Nanobody mutations against a bacterial nucleotidyltransferase domain-containing protein

The surface covered by the starting nanobody comprised one face of a target helix, the loop after it and a nearby acidic loop. The target was a bacterial nucleotidyltransferase domain-containing protein. All structures and effects on binding came from prediction, and none was measured.

Target sequence: MLTGSDQKLILELKRRVQKAAGDRLQSLVAYGSRAWGGAGPDSDLDVAAIIQGLTPELETALQEAAYQVMWDHDFSPLISLKVFDAKNFAAFQEQGFSFYRKVAREGISL

Starting binder: QVQLVESGGGLVQVGGSLRLSCVVSGSDFSKAAVGWYRQAPGKRREMVADIKSDGDTKYAGSVKGRFTISRDNAKKTSYLQMNNVKPEDTGVYYCRLFSNGLYWGQGTQVTVSS

Predicted structure:
Amino acid sequence: MLTGSDQKLILELKRRVQKAAGDRLQSLVAYGSRAWGGAGPDSDLDVAAIIQGLTPELETALQEAAYQVMWDHDFSPLISLKVFDAKNFAAFQEQGFSFYRKVAREGISL
Amino acid sequence: QVQLVESGGGLVQVGGSLRLSCVVSGSDFSKAAVGWYRQAPGKRREMVADIKSDGDTKYAGSVKGRFTISRDNAKKTSYLQMNNVKPEDTGVYYCRLFSNGLYWGQGTQVTVSS
Repeated sequence: MLTGSDQKLILELKRRVQKAAGDRLQSLVAYGSRAWGGAGPDSDLDVAAIIQGLTPELETALQEAAYQVMWDHDFSPLISLKVFDAKNFAAFQEQGFSFYRKVAREGISL
Repeated sequence: QVQLVESGGGLVQVGGSLRLSCVVSGSDFSKAAVGWYRQAPGKRREMVADIKSDGDTKYAGSVKGRFTISRDNAKKTSYLQMNNVKPEDTGVYYCRLFSNGLYWGQGTQVTVSS
């Protein structure tokens, strides 16, 4: 479950990701132990960003956004941001790869 | 493929000094940020210091004034200078690279003895 301190960090992450990606941001989803339970205090915040028309430059900008959020929150928790092209994500989900299906069905929309 | 190798750990007396190194390969180090973290037995991993590609730094309060993070882009290396060490500085020290994601080294042990 996401905590109150996670929520402040998540709000800032969302603002920065939205600013960088604009209309290309299809979804921003928390997954893994902090989202689904079993998180310890050292657990990373696992986040997937699903991006329409992903480019290397946009991926770099999104990763820099996550880094700045970590910097502003003294790296507690760390953010593990994975950035996916929306078309590729949908294709892997349709092909039945478990990670993509689980994130799509059970992830927490931010 | 990104690899990080920490070195320089060992036994150090209370009040002493130690310098840790993190050599990075497989990335554009000049554009990456580097962090140092530590984990003592039974405790959670905590941030010690971070240095951005532009040289801007941030320190945990517990080490400010005693530890200095630096980088040498030509050698693709980050250093953590640990001065006036205390027993609570004992732990495994990990370097972390941020370059389109997070990459971790295997850690180097620092033990502060009285």

Numbering ran sequentially along each chain, not by an antibody scheme. The binder's CDR loops met the helix from target T60 to W71, including the aromatic Y67. Its framework touched target F75, L78 and D42. The starting design served as the first lead.

1. T57D changed a CDR2 threonine that only grazed target W71. Next to the current lead, the variant was predicted to bind equally well, and it was not kept. The aspartate also just brushed W71, so the added charge probably mattered little at this peripheral site.

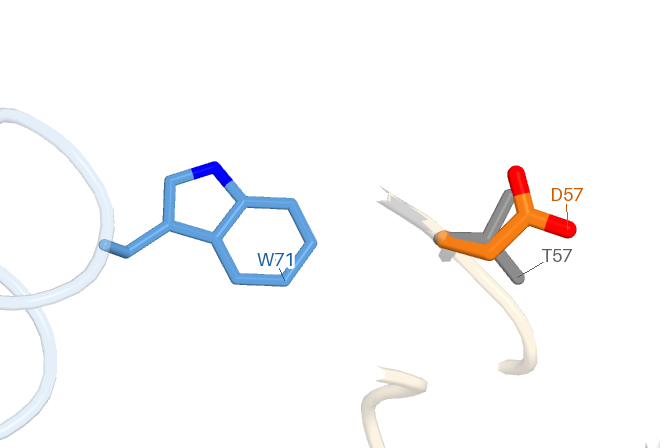
T57D near target W71, with the old side chain gray, the new one orange and target residues blue. These views use one predicted model apiece and draw its polar contacts as dashes; a bond that most other predictions lack is treated as absent in the text.

2. F98V replaced a CDR3 phenylalanine that lay against target Q63, E64 and Y67. Predicted binding went up, and the variant became the current lead. Valine touched only Y67, and the pose shifted. Binder R44 gained a salt bridge to target D44, and binder K58 and R96 reached F75 and Y67, respectively, while binder K52 left Y67 and W104 left L78. The smaller side chain may have let the nanobody settle more comfortably against the helix.

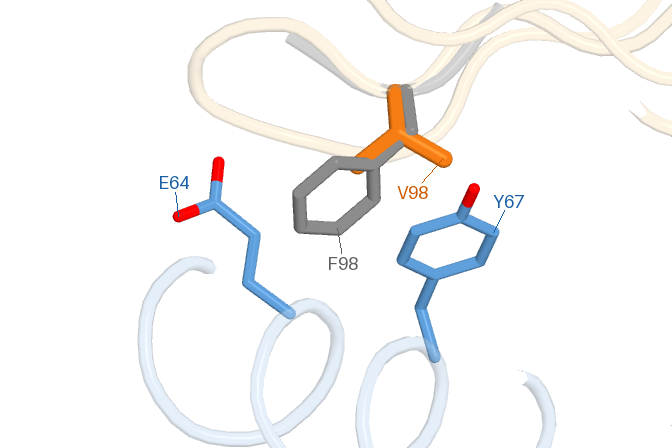
F98V with target E64 and Y67, the old binder overlaid on the new pose.

3. L102N altered a CDR3 leucine resting on target Q63. The variant was computed to bind worse and was dropped. Asparagine hydrogen-bonded to Q63, but contacts elsewhere faded, including a backbone hydrogen bond from binder N100 to target E64. A short polar side chain may have been a poor trade for leucine's nonpolar surface.

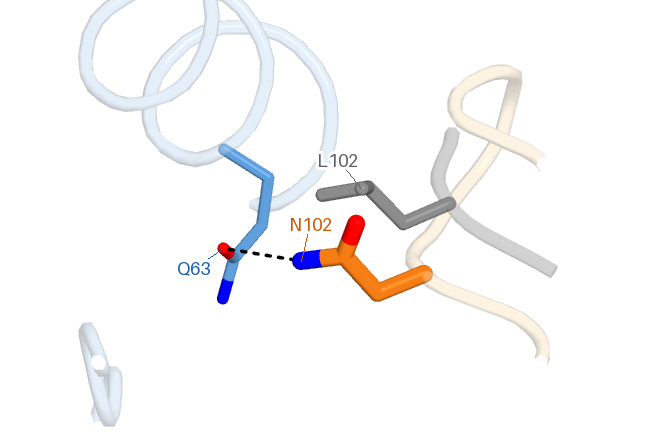
L102N beside target Q63.

4. D56V exchanged a CDR2 aspartate that leaned on target W71. The mutation pushed predicted binding downward. Valine still touched W71, while binder R96 lost Y67 and N100 lost its bond to E64. A hydrophobic group beside tryptophan brought no benefit, and the local contacts did not explain the decline.

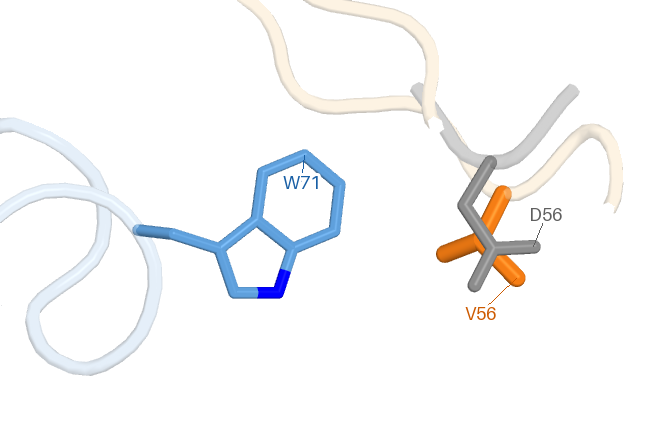
D56V beside target W71.

5. L102R put arginine in place of the leucine on target Q63. The modelled interaction kept the strength of the current lead, which stayed unchanged. Arginine formed a salt bridge with target E59, but the one between binder R44 and target D44 disappeared, along with some other contacts. Gains and losses plausibly cancelled.

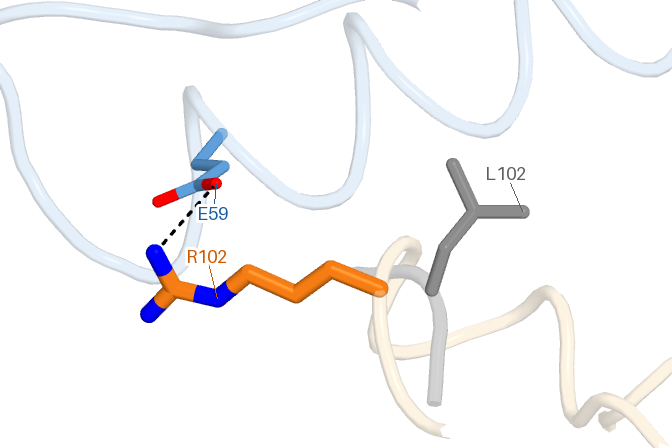
L102R with target E59, the old binder overlaid on the new pose.

6. D50H changed a CDR2 aspartate that hydrogen-bonded to target Y67 and nestled against Y67, W71 and F75. One would expect this variant to bind more weakly than the current lead. Histidine retained those contacts, but the backbone hydrogen bonds from binder N100 and G101 to target E64 were lost. The larger, mostly neutral ring may have disturbed how the binder sat on the aromatic cluster.

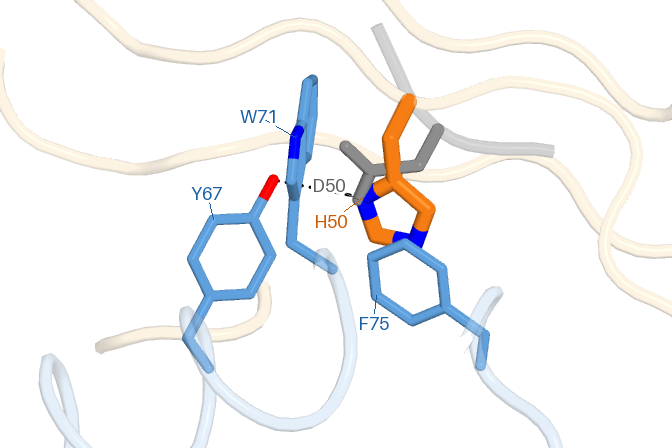
D50H among target Y67, W71 and F75.

7. D50M/K52L replaced that same aspartate and a CDR2 lysine that hydrogen-bonded to target Q68 and lay along W71. Next to the current lead, the variant was predicted to bind far worse. No reliable binding pose emerged. Losing two hydrogen-bonding side chains was a likely cause, though the damage could not be divided between the mutations.

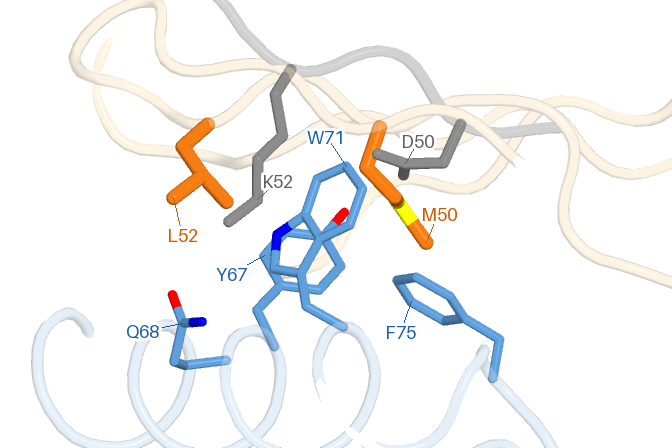
D50M/K52L with target Y67, Q68, W71 and F75.

8. D50Y placed tyrosine where the aspartate met target Y67, W71 and F75. Predicted binding went down sharply, and the nanobody could not be placed with confidence. Every replacement tried at position 50 was larger and lacked the negative charge, suggesting that this site needed a compact hydrogen-bond acceptor despite its aromatic surroundings.

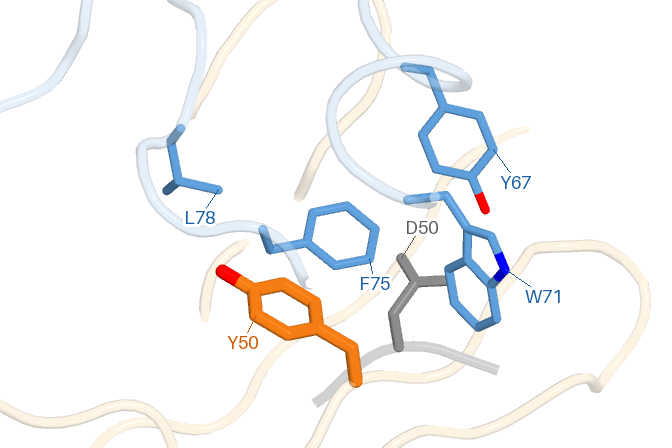
D50Y with target Y67, W71, F75 and L78.

9. L102V shortened the leucine touching target Q63. The variant showed no predicted gain or loss and was not kept. Valine maintained the Q63 contact. Leucine, valine and arginine all offered more hydrocarbon than asparagine, which might explain their better showing. Contacts lost elsewhere could not, because valine and asparagine lost the same ones.

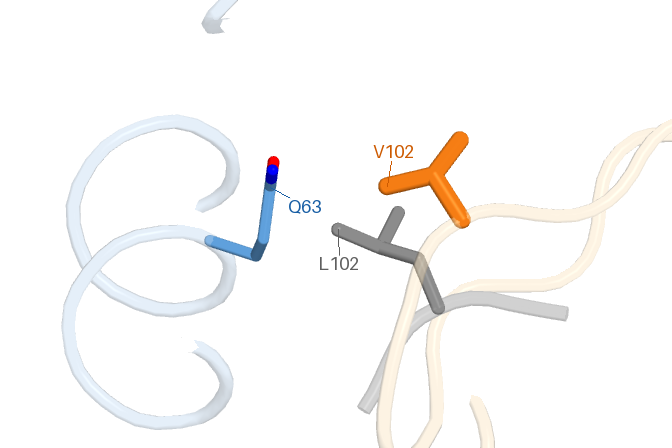
L102V beside target Q63.

10. A33V enlarged a CDR1 alanine that sat against target Y67. This pushed predicted binding steeply downward. The variant had no dependable pose, probably because the space beside the tyrosine could not hold two more methyl groups.

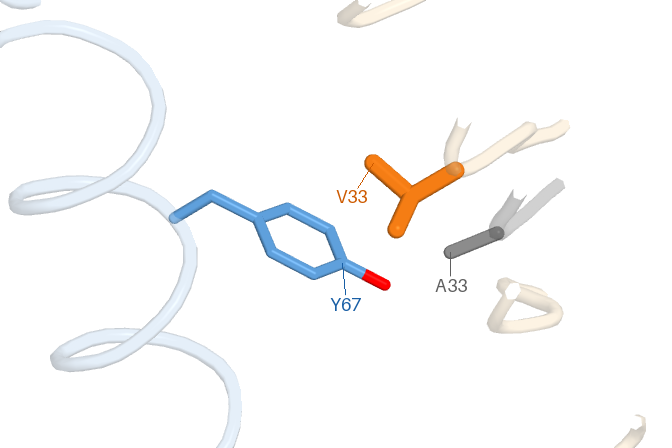
A33V beside target Y67.

11. V98M lengthened the CDR3 valine touching target Y67. The modelled interaction lost strength against the current lead. Methionine still reached Y67, but binder N100 and G101 lost their backbone bonds to target E64, and K58 left F75. As with the original phenylalanine, extra bulk seemed to hinder the fit.

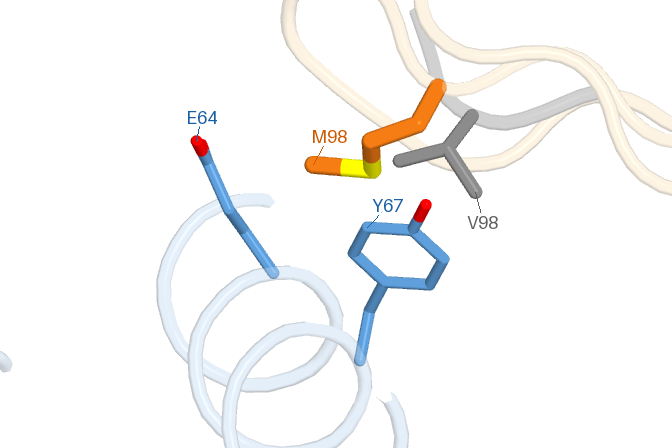
V98M with target E64 and Y67.

12. R96G removed an arginine side chain at the base of CDR3 that contacted target Y67. One would expect this variant to bind about as tightly as the current lead, which was retained. Glycine made no lasting target contact, and a few other contacts lapsed, but binder K52 picked up Y67 and V98 picked up Q63. The arginine appeared dispensable in this pose.

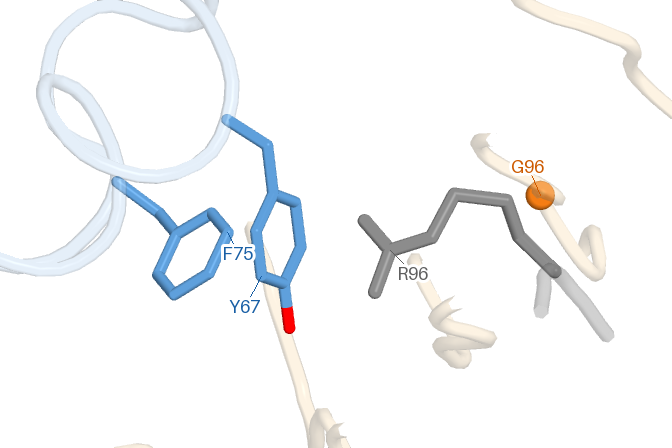
R96G with target Y67 and F75.

13. K52S shortened the CDR2 lysine that hydrogen-bonded to target Q68 and touched W71. Next to the current lead, the variant was predicted to bind far better, and it took over as lead, carrying F98V with it. Residue 52 now sat against target Y67 and made a backbone hydrogen bond with it. The pose shifted, bringing binder R44 to target P41, R96 to L78 and V98 to M70, while the R44 salt bridge to target D44 and some contacts with W71 and F75 were lost. Removing the long side chain probably allowed a closer approach to Y67.

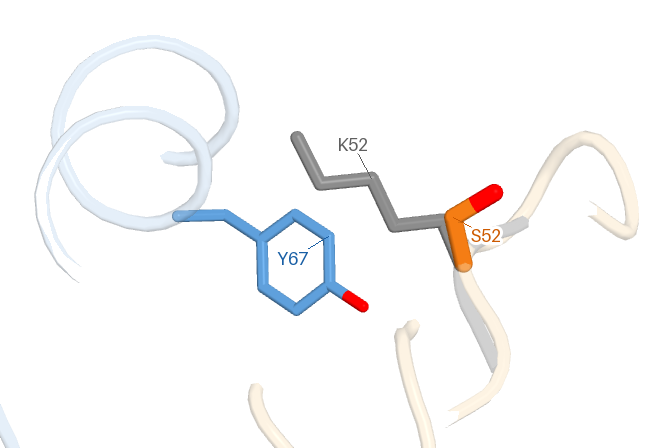
K52S with target Y67, the old binder overlaid on the new pose.

14. V98F/G101D changed two CDR3 residues: the valine, now against target M70, and a glycine whose backbone hydrogen-bonded to that of target L81, in a strand. Predicted binding went down a long way. Phenylalanine touched Y67, M70 and F75, but the aspartate made no stable contact. Binder S52 lost its bond to Y67, and L102 lost target L78 and I79. Bulk at 98, loss of glycine's flexibility, or both may have pulled CDR3 off the strand.

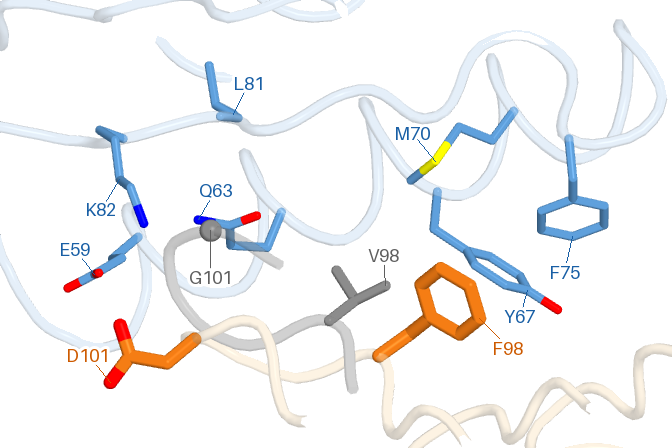
V98F/G101D with target residues including Y67, M70, F75 and L81.

15. A33L/K58L replaced the alanine against target Y67 and a CDR2 lysine that lay on W71, hydrogen-bonded to its backbone and formed a salt bridge with target D74. The variant was computed to bind far worse and was dropped. Its pose could not be established. Leucine at 33 likely crowded Y67, as valine seemed to, and leucine at 58 could make neither polar bond, but their separate costs remained unknown.

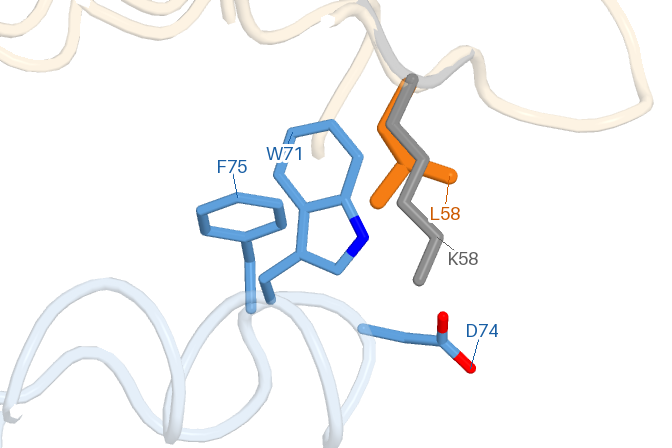
K58L with target W71, D74 and F75, the variant overlaid on the earlier design's pose.

16. R96P substituted proline for the arginine, which now rested on target L78. The mutation pushed predicted binding far downward. No trustworthy pose was found. Since glycine had been tolerated here, albeit in an earlier pose, proline's rigid ring and missing amide hydrogen were likelier causes than the lost side chain, perhaps by distorting the strand leading into CDR3.

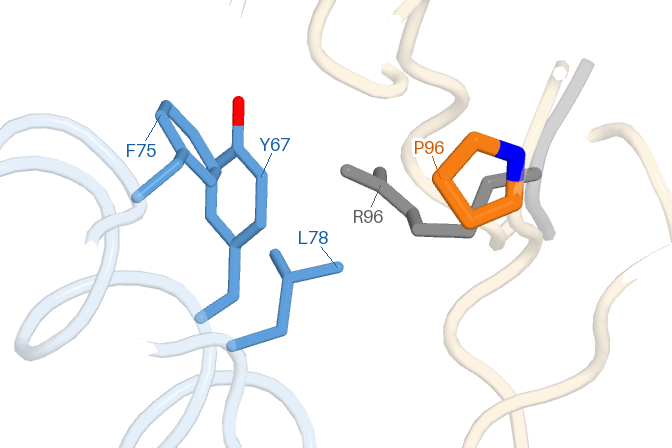
R96P with target Y67, F75 and L78.

17. T57A/S99G trimmed the threonine grazing target W71 and a CDR3 serine with no persistent target contact. The modelled interaction gained strength over the current lead, and both mutations were kept. Alanine still only skimmed W71, whereas the G99 backbone hydrogen-bonded to target Q63. Binder N100 reached target K82 and K58 regained F75, while V98 left M70. Glycine may have let CDR3 bend into a better fit, but neither mutation was tested alone.

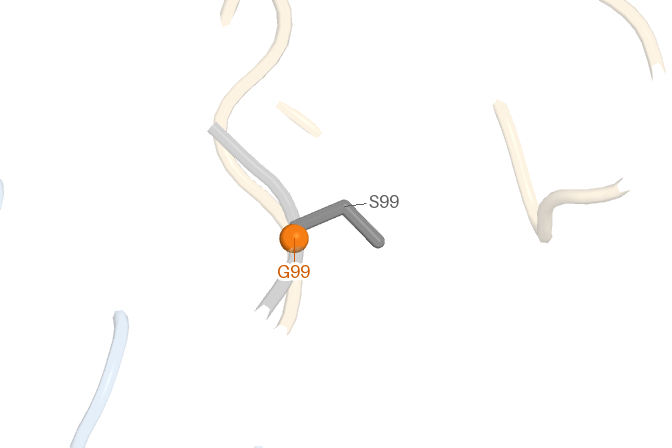
Close-up of S99G, with no target residue near enough to be drawn.

The best design overall carried K52S/T57A/F98V/S99G. It had a confidently modelled interface and was predicted to bind far better than the start.

Final binder: QVQLVESGGGLVQVGGSLRLSCVVSGSDFSKAAVGWYRQAPGKRREMVADISSDGDAKYAGSVKGRFTISRDNAKKTSYLQMNNVKPEDTGVYYCRLVGNGLYWGQGTQVTVSS

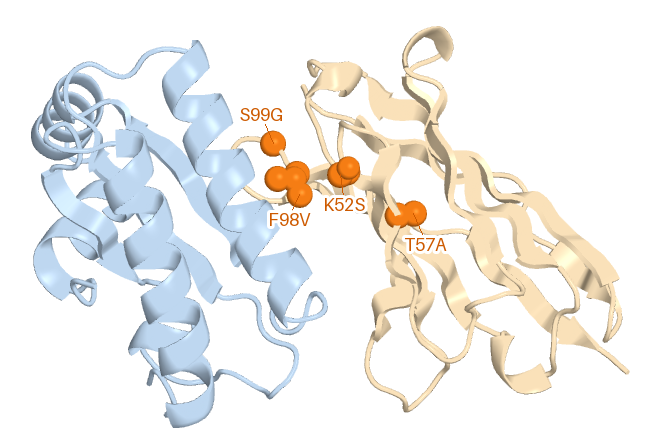
The final complex, with the target pale blue, the binder pale orange and side chains that differ from the start as orange spheres.

The predictions favored a close fit around target Y67, made by small binder residues: alanine at 33, aspartate at 50 for its hydrogen bond, and serine at 52. Valine was preferred over larger residues at 98, although it ended without a steady contact of its own. In the best design, CDR3 glycines at 99 and 101 offered backbone bonds to target Q63 and L81, N100 bonded to Q63 and the V83 backbone, and L102 covered L78, I79 and S80. Around this core, binder K58 paired with target D74 and W71, and binder R44 and R45 paired with target D42 and D44. Binder M47 covered F75, while Y37, R96 and W104 met L78. These outer contacts were mostly not tested individually.

The predictions argued against added bulk at 33, 50 and 98, proline at 96, valine at 56 and asparagine at 102. Extra hydrophobic surface or a new polar bond did not by itself help. What this target appeared to favor was room for the binder's loops to lie close against its helix and strand.